Antibody Fv variants against a DUF1871 domain-containing protein

The target, a DUF1871 domain-containing protein from Gemmatimonadaceae: MSDDDAHLIAAVSEVLFARWDPIGAKAMDPAWPRDEYEGYAASVLALVRANASDDVVAELLARIEDHWMGLTPSPLAGRIEVAAQLRAVVRQSRERHG

The starting Fv, numbered sequentially along each chain (H: marks heavy, L: light, and target residues take no prefix): VH: QVQLVQSGAEVKKPGASVKVSCKASGYTFIFYLMHWVRQAPGQGLEYMGWIQPYNDRTNYAQKFQGRVTMTRDTSISTVYMEVRRLRSDDTAVYYCATDRSRGTVWGQGTLVTVSS VL: DIVMTQSPSSLSASVGDRVTITCRASQNIFLYLHWYQHEPGKAPKLLIYAADFLGGGVTSRFSGSGSGTDFTLTISTLQPEDFATYYCLQDDEHPYTFGGGTKVDIK

Structure prediction before any mutation:
Amino acid sequence: MSDDDAHLIAAVSEVLFARWDPIGAKAMDPAWPRDEYEGYAASVLALVRANASDDVVAELLARIEDHWMGLTPSPLAGRIEVAAQLRAVVRQSRERHG
Amino acid sequence: QVQLVQSGAEVKKPGASVKVSCKASGYTFIFYLMHWVRQAPGQGLEYMGWIQPYNDRTNYAQKFQGRVTMTRDTSISTVYMEVRRLRSDDTAVYYCATDRSRGTVWGQGTLVTVSS
Amino acid sequence: DIVMTQSPSSLSASVGDRVTITCRASQNIFLYLHWYQHEPGKAPKLLIYAADFLGGGVTSRFSGSGSGTDFTLTISTLQPEDFATYYCLQDDEHPYTFGGGTKVDIK
């Protein structure tokens, strides 16, 4: 894992916590560690690096919820919005560090 | 410190059942799947299934459907895995492991010996 | 179930050697492939997740590559503590499945 990867992982992790948060950690405790979903950030980053579309990234989010967390998937429209934000943050971070 | 502590070794006869416990500490128990994996002597790792402690959902590998039951007690952050109708080829070290959202942690393993 | 075929099943190498282990999936598993190190008597240890990301606290002499059906774990400079069996695991579909393992013996 390069230093670029660590920076991208952090950016993705923040979006996952701020915009997605499927277990509702923020509502449970405002002081919840913001890196709660960092373990999933690598999988997201790998897809975004492979130029996955919003639909494919949203499907990964549903898989994390259902498959890896054992939860009922959140609505597709919301997952598409989060996917777009994930792709955007990776693109912006790579352009700045390029 | 994330830690998974499993119950001690067991010796069983064919046809009996065994129930192995896995107590979690150092993380939010209900947020993550608990997986079970076993290893028979001289064999590789074999995935058995998972339980979600939050909602009690389970998923078992086909080989174990109908023989394995996973349950949990959230008040003591503990998962239980039961194998029924034991056979000699169920002799193995059984491991619990938590999901990778903040890293992967495994229990120390529980040897279950099924002697004919 | 997805069948994971690991190669080789065993190998012997000297300290300092470069070691390469492969894993092939029976269908496309995208990047949902993970590598574990397992020493007898200890719990398995995550080395690589999502094909090429290092697990927490894992030395950079381990690396992973691949996508789709073909994946590789590389140990760039084998050390005495690397004597272990290595497993790939897919979590693309339930049930998750392990490869058959690769035992690395240090000469």

All structures and binding effects here are computed predictions, not measurements.

1. Are H:F31Y and H:Q52N tolerated together without loss of affinity? Prediction: No, affinity falls steeply. In the starting design, H:Phe31 in CDR-H1 rests against Ile23, Ala25, Met28 and Trp32, while H:Gln52 in CDR-H2 hydrogen-bonds to the Met69 backbone. One mutation adds a hydroxyl and the other shortens an amide side chain, but no reliable complex emerges and their effects cannot be separated here.

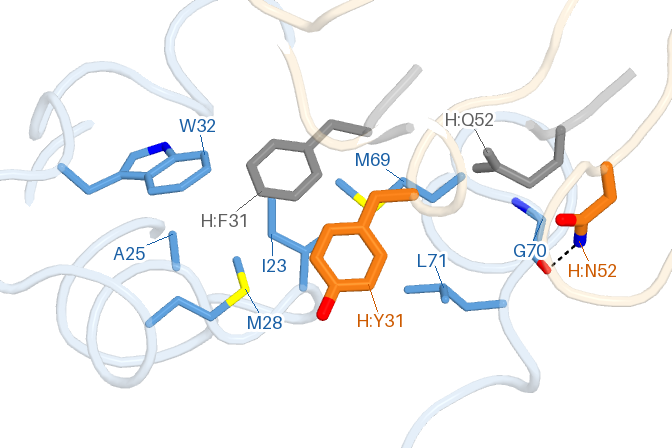
H:F31Y and H:Q52N near Met28, Trp32 and Met69, with old side chains gray, new ones orange and target residues blue. The close-ups each come from a single predicted structure, whose polar contacts are dashed; the text counts only contacts that most of the models share.

2. Does binding survive H:L33N intact? Prediction: No, it weakens greatly. H:Leu33 in CDR-H1 lies against Trp68 and Met69. The asparagine variant has no dependable placement, plausibly because a polar amide is a poor partner for those hydrophobic side chains.

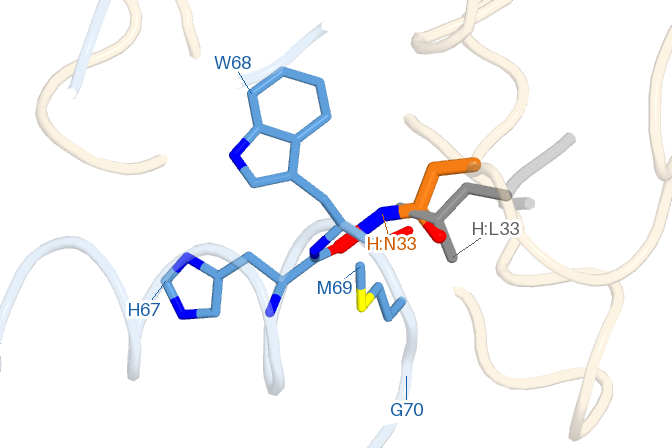
H:L33N beside Trp68 and Met69.

3. Would H:Q52S hurt the binder's grip on the target? Prediction: Yes, it would weaken binding severely. H:Gln52 reaches the Met69 backbone and leans on Gly70, whereas with serine the binding geometry is uncertain. Serine can also hydrogen-bond, so the likely problem is reach, which may have troubled asparagine too.

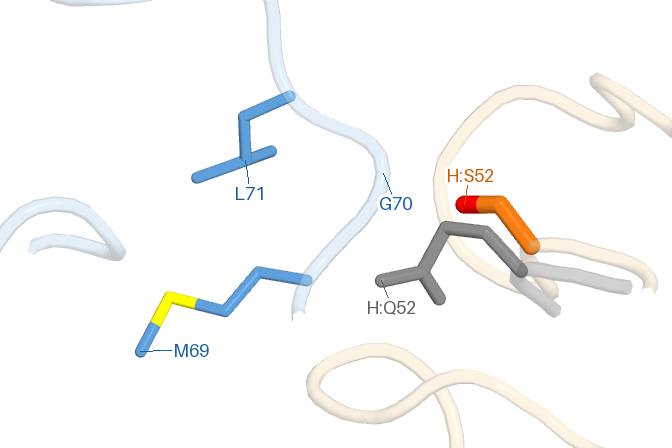
H:Q52S with Met69, Gly70 and Leu71.

4. Can we order H:F31Y with H:D99P without worrying about losing binding? Prediction: No, binding likely drops sharply. H:Phe31 covers the hydrophobic patch around Met28, while H:Asp99 in CDR-H3 has no lasting target contact. Proline might distort that loop, but the double mutant gives no trustworthy structure, and neither mutation is isolated here.

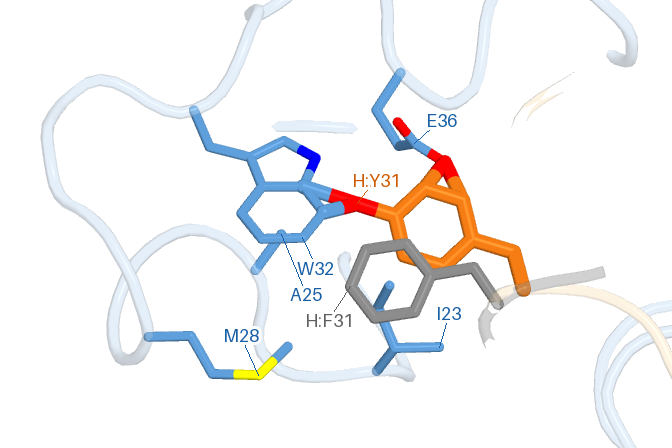
H:F31Y among Ile23, Met28 and Trp32.

5. What is the effect of L:Y32M on binding? Prediction: Negative, strongly so. L:Tyr32 in CDR-L1 sits against Leu60 and Trp68, and the mutant cannot be placed with confidence. Flexible methionine probably cannot replace the broad, rigid ring.

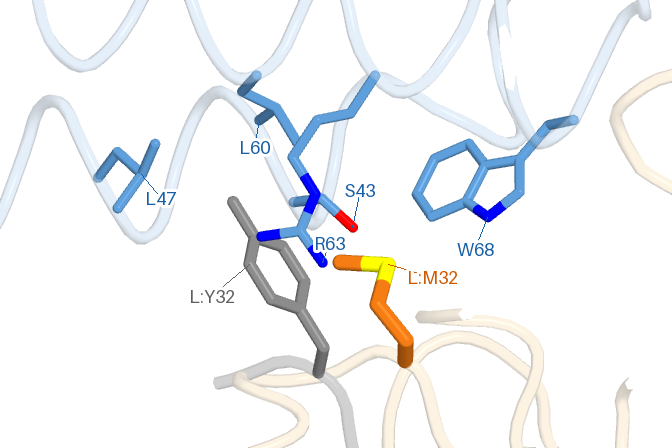
L:Y32M near Ser43, Leu60 and Trp68.

6. Is H:R102E tolerated without loss of affinity? Prediction: No, much affinity is lost, and the starting design remains the incumbent. H:Arg102 in CDR-H3 forms a salt bridge with Asp35. Glutamate would bring like charges together, although repulsion is only an inference because the mutant's pose is unresolved.

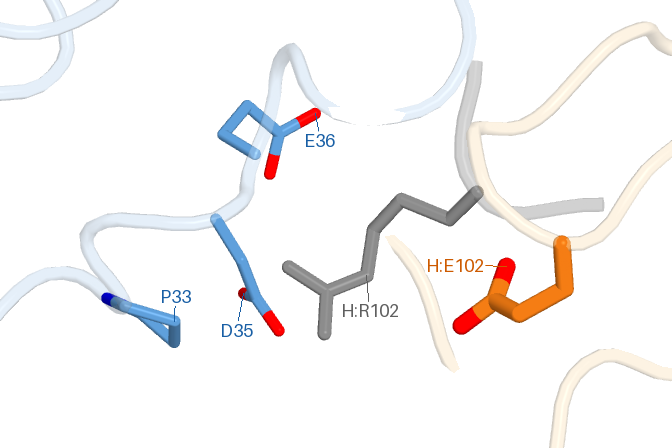
H:R102E with Pro33, Asp35 and Glu36.

7. Does binding survive L:F53Y intact? Prediction: Yes, and it improves, making this design the incumbent. L:Phe53 in CDR-L2 touches Met1, Ala42 and Leu45; tyrosine keeps Met1 and Ala42 but leaves Leu45. Its hydroxyl may suit a partly exposed site, but no new hydrogen bond to the target appears, and the contacts do not explain the gain.

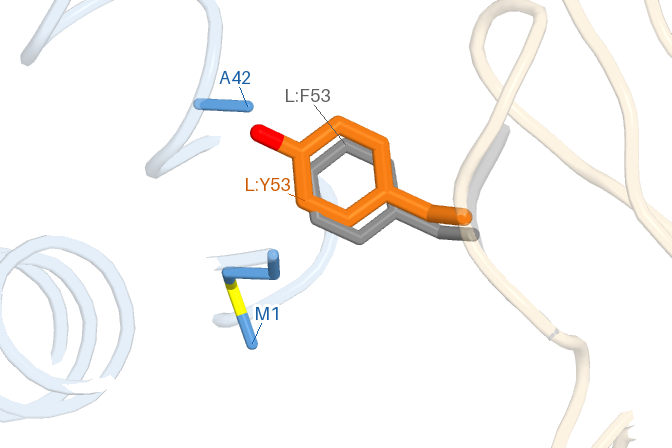
L:F53Y beside Met1 and Ala42, with the old binder superimposed on the new pose.

8. Would L:L31I with L:D52S hurt the binder's grip? Prediction: No, the grip would improve, and both mutations join the incumbent. L:Leu31 in CDR-L1 only grazes Ser43, whereas isoleucine settles against Ala42 and Ser43. Neighbouring L:Phe30 gains Ala46, while H:Phe31 loses Ala25. In CDR-L2, neither L:Asp52 nor serine holds a target contact. Isoleucine's branching may fit this helical surface better, though removing the aspartate's charge could also contribute.

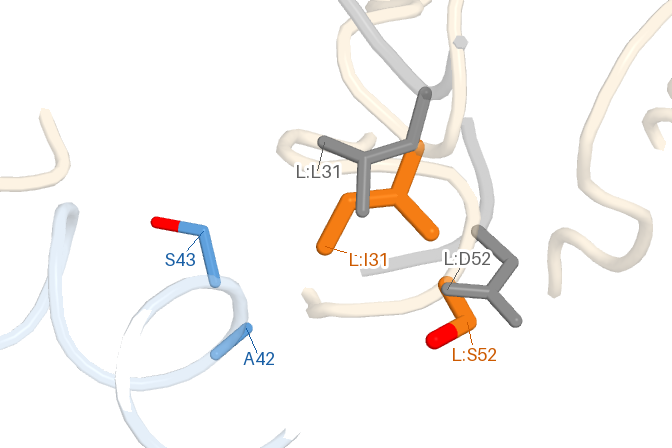
L:L31I and L:D52S with Ala42 and Ser43.

9. Can we order H:T28L with L:D92E without risking binding? Prediction: No, binding likely falls a long way. H:Thr28 in CDR-H1 skims Trp32, and leucine makes fuller contact with Met28 and Trp32. In CDR-L3, L:Glu92 keeps the aspartate's salt bridge to Arg63 and its backbone hydrogen bonds to Arg63 and His67. However, H:Phe31 loses Trp32 and L:Phe30 loses Ala46. The larger side chains may shift the fit, but these changes hardly explain so large a drop.

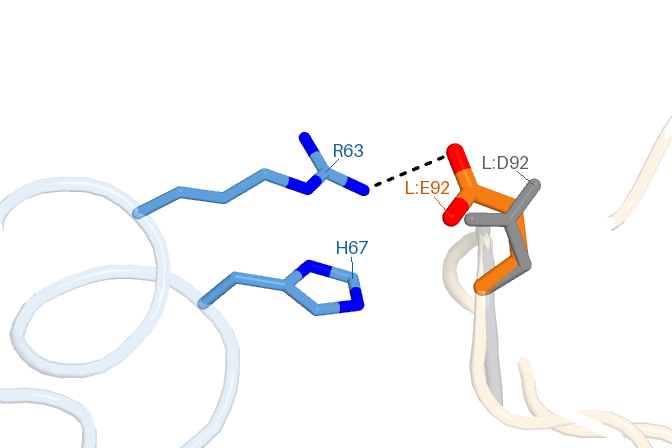
L:D92E beside Arg63 and His67.

10. What do H:L33I and L:Y49L do to binding? Prediction: Negative, by a wide margin. In the incumbent, H:Leu33 meets Trp68 and Met69, and the framework residue L:Tyr49 lies over Gly39. The variant yields no convincing complex. Both replacements are hydrophobic, which suggests that shape matters at one site or both.

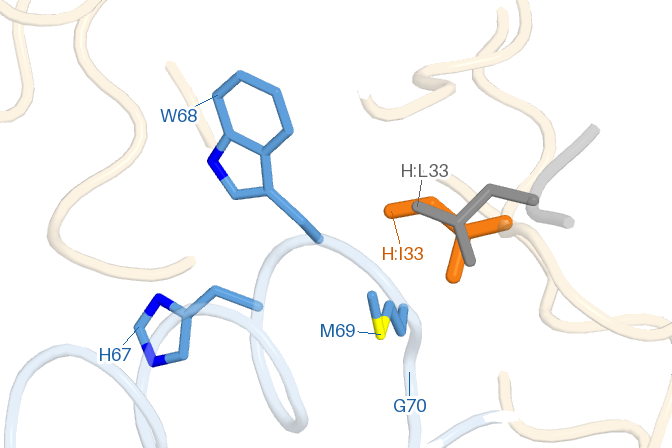
H:L33I near His67, Trp68 and Met69.

11. Is H:F31Y alone tolerated without loss of affinity? Prediction: Yes, affinity is about unchanged, and the incumbent stays. Tyrosine retains the phenylalanine's contacts with Ile23 and Met28 but gives up Trp32. This points to H:Q52N and H:D99P as the likelier causes of the losses in designs 1 and 4, although the light chain has since changed.

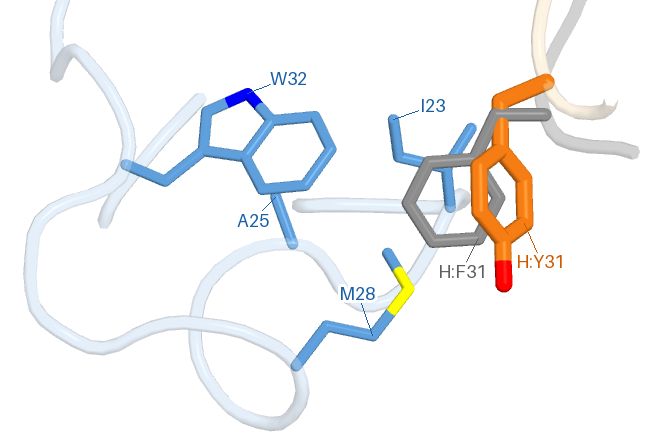
H:F31Y with Ile23, Ala25, Met28 and Trp32.

12. Does binding survive L:Y53L intact? Prediction: No, it weakens. In the incumbent, L:Tyr53 spans Met1, Ile9 and Ala42, whereas leucine reaches only Met1. An aromatic ring seems better able to bridge these separate parts of the target.

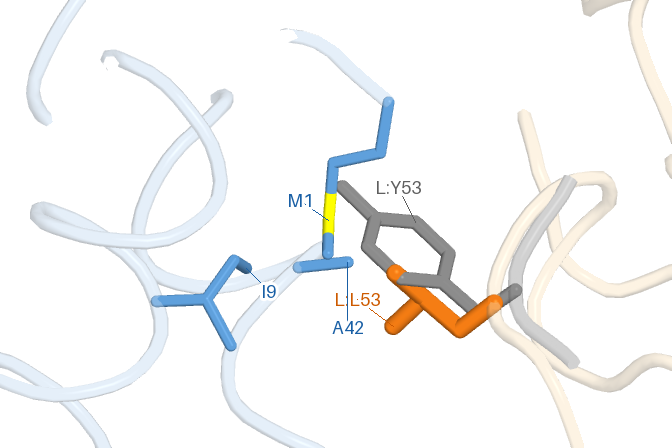
L:Y53L near Met1, Ile9 and Ala42.

13. Would H:Y32R hurt the binder's grip? Prediction: No, it would improve it, and the mutation is carried forward. H:Tyr32 in CDR-H1 presses against Glu36 and hydrogen-bonds to it, while arginine merely brushes it. Elsewhere, H:Thr28 closes on Trp32 and L:His94 gains a hydrogen bond to the His67 backbone. A positive charge may suit the acidic stretch of Asp35, Glu36 and Glu38 even without a salt bridge.

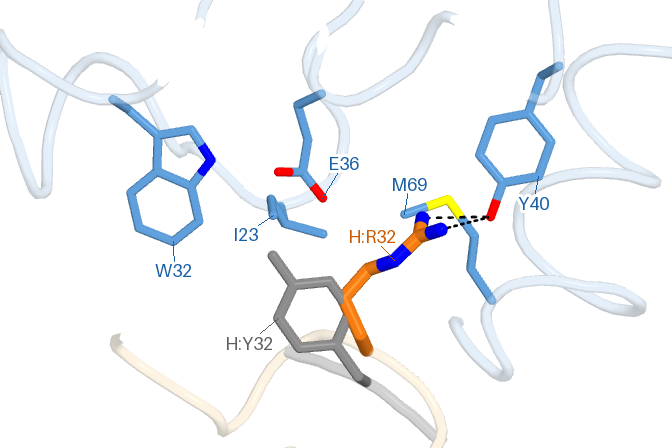
H:Y32R among Trp32, Glu36 and Tyr40.

14. Can we order H:Y54F with H:S101A and expect to keep binding? Prediction: Yes, binding should hold steady, though the incumbent is not replaced. H:Tyr54 in CDR-H2 has only glancing contact with Leu71, as does phenylalanine. H:Ser101 in CDR-H3 skirts Asp35, Glu36, Glu38 and Gly39, while alanine rests on Asp35. H:Arg32 also gains a hydrogen bond to the Glu36 backbone. Neither hydroxyl appears essential.

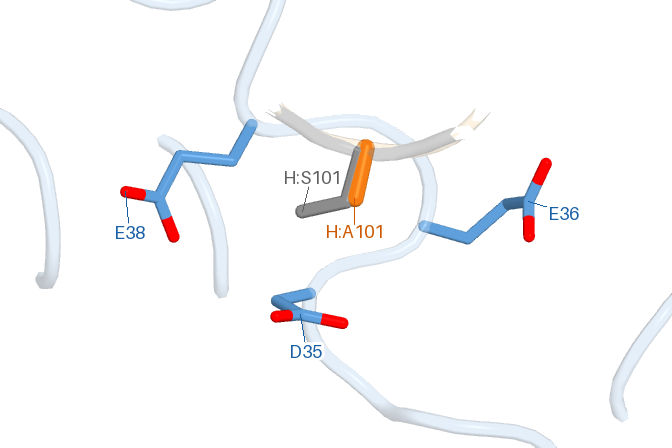
H:S101A with Asp35, Glu36 and Glu38.

15. What is the effect of H:R32W on binding? Prediction: Negative. Where arginine scarcely meets Glu36, tryptophan lies against Ile23, Glu36, Tyr37 and Met69. H:Ser101 gains a hydrogen bond to the Gly39 backbone, and contact with Gly70 passes from H:Trp50 to H:Gln52. The added packing apparently fails to repay the cost of extra bulk or of losing a positive charge near acidic residues.

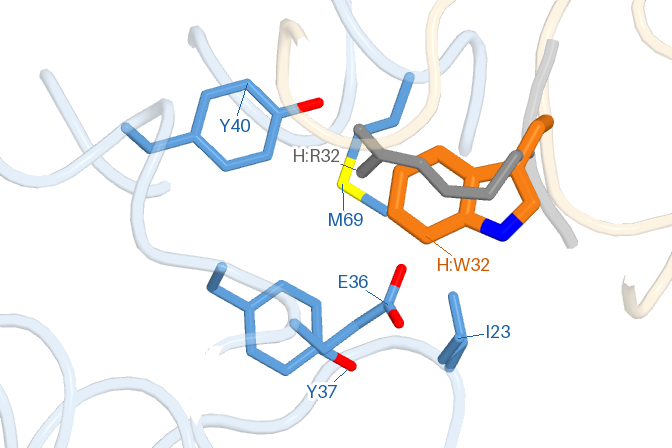
H:R32W among Ile23, Glu36, Tyr37 and Met69.

Design 13 is the best overall, carrying H:Y32R, L:L31I, L:D52S and L:F53Y, and is predicted to bind far better than the start. Its sequence: VH: QVQLVQSGAEVKKPGASVKVSCKASGYTFIFRLMHWVRQAPGQGLEYMGWIQPYNDRTNYAQKFQGRVTMTRDTSISTVYMEVRRLRSDDTAVYYCATDRSRGTVWGQGTLVTVSS VL: DIVMTQSPSSLSASVGDRVTITCRASQNIFIYLHWYQHEPGKAPKLLIYAASYLGGGVTSRFSGSGSGTDFTLTISTLQPEDFATYYCLQDDEHPYTFGGGTKVDIK

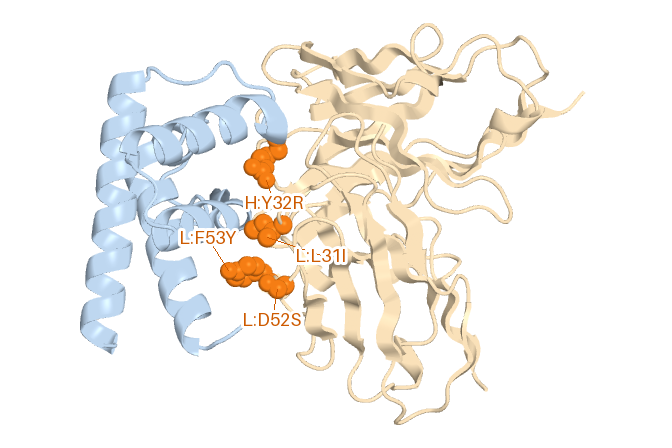
The whole final complex, with the target pale blue, the binder pale orange and side chains that differ from the start as orange spheres.

What does this target want from a binder? The confidently modelled interface centres on Arg63 through Leu71. H:Leu33, L:Tyr32 and L:Asp91 surround Trp68, and L:His94 hydrogen-bonds to His67. H:Gln52, H:Asn55 and H:Arg57 engage the backbone at Met69 or Gly70, while salt bridges join H:Arg57 to Asp66 and L:Asp92 to Arg63. Where single mutations probe this core, the predictions favor hydrophobic leucine at H:33, glutamine's long amide at H:52 and an aromatic ring at L:32.

Around the core, they favor tyrosine at L:53, the pairing of L:Ile31 with L:Ser52, either phenylalanine or tyrosine at H:31, and arginine at H:32 and H:102, near the target's acidic stretch. They argue against shortening the core side chains, placing an acid near Asp35 and, less certainly, putting proline at H:99. Nor do they reward bulk simply because it touches more of the target.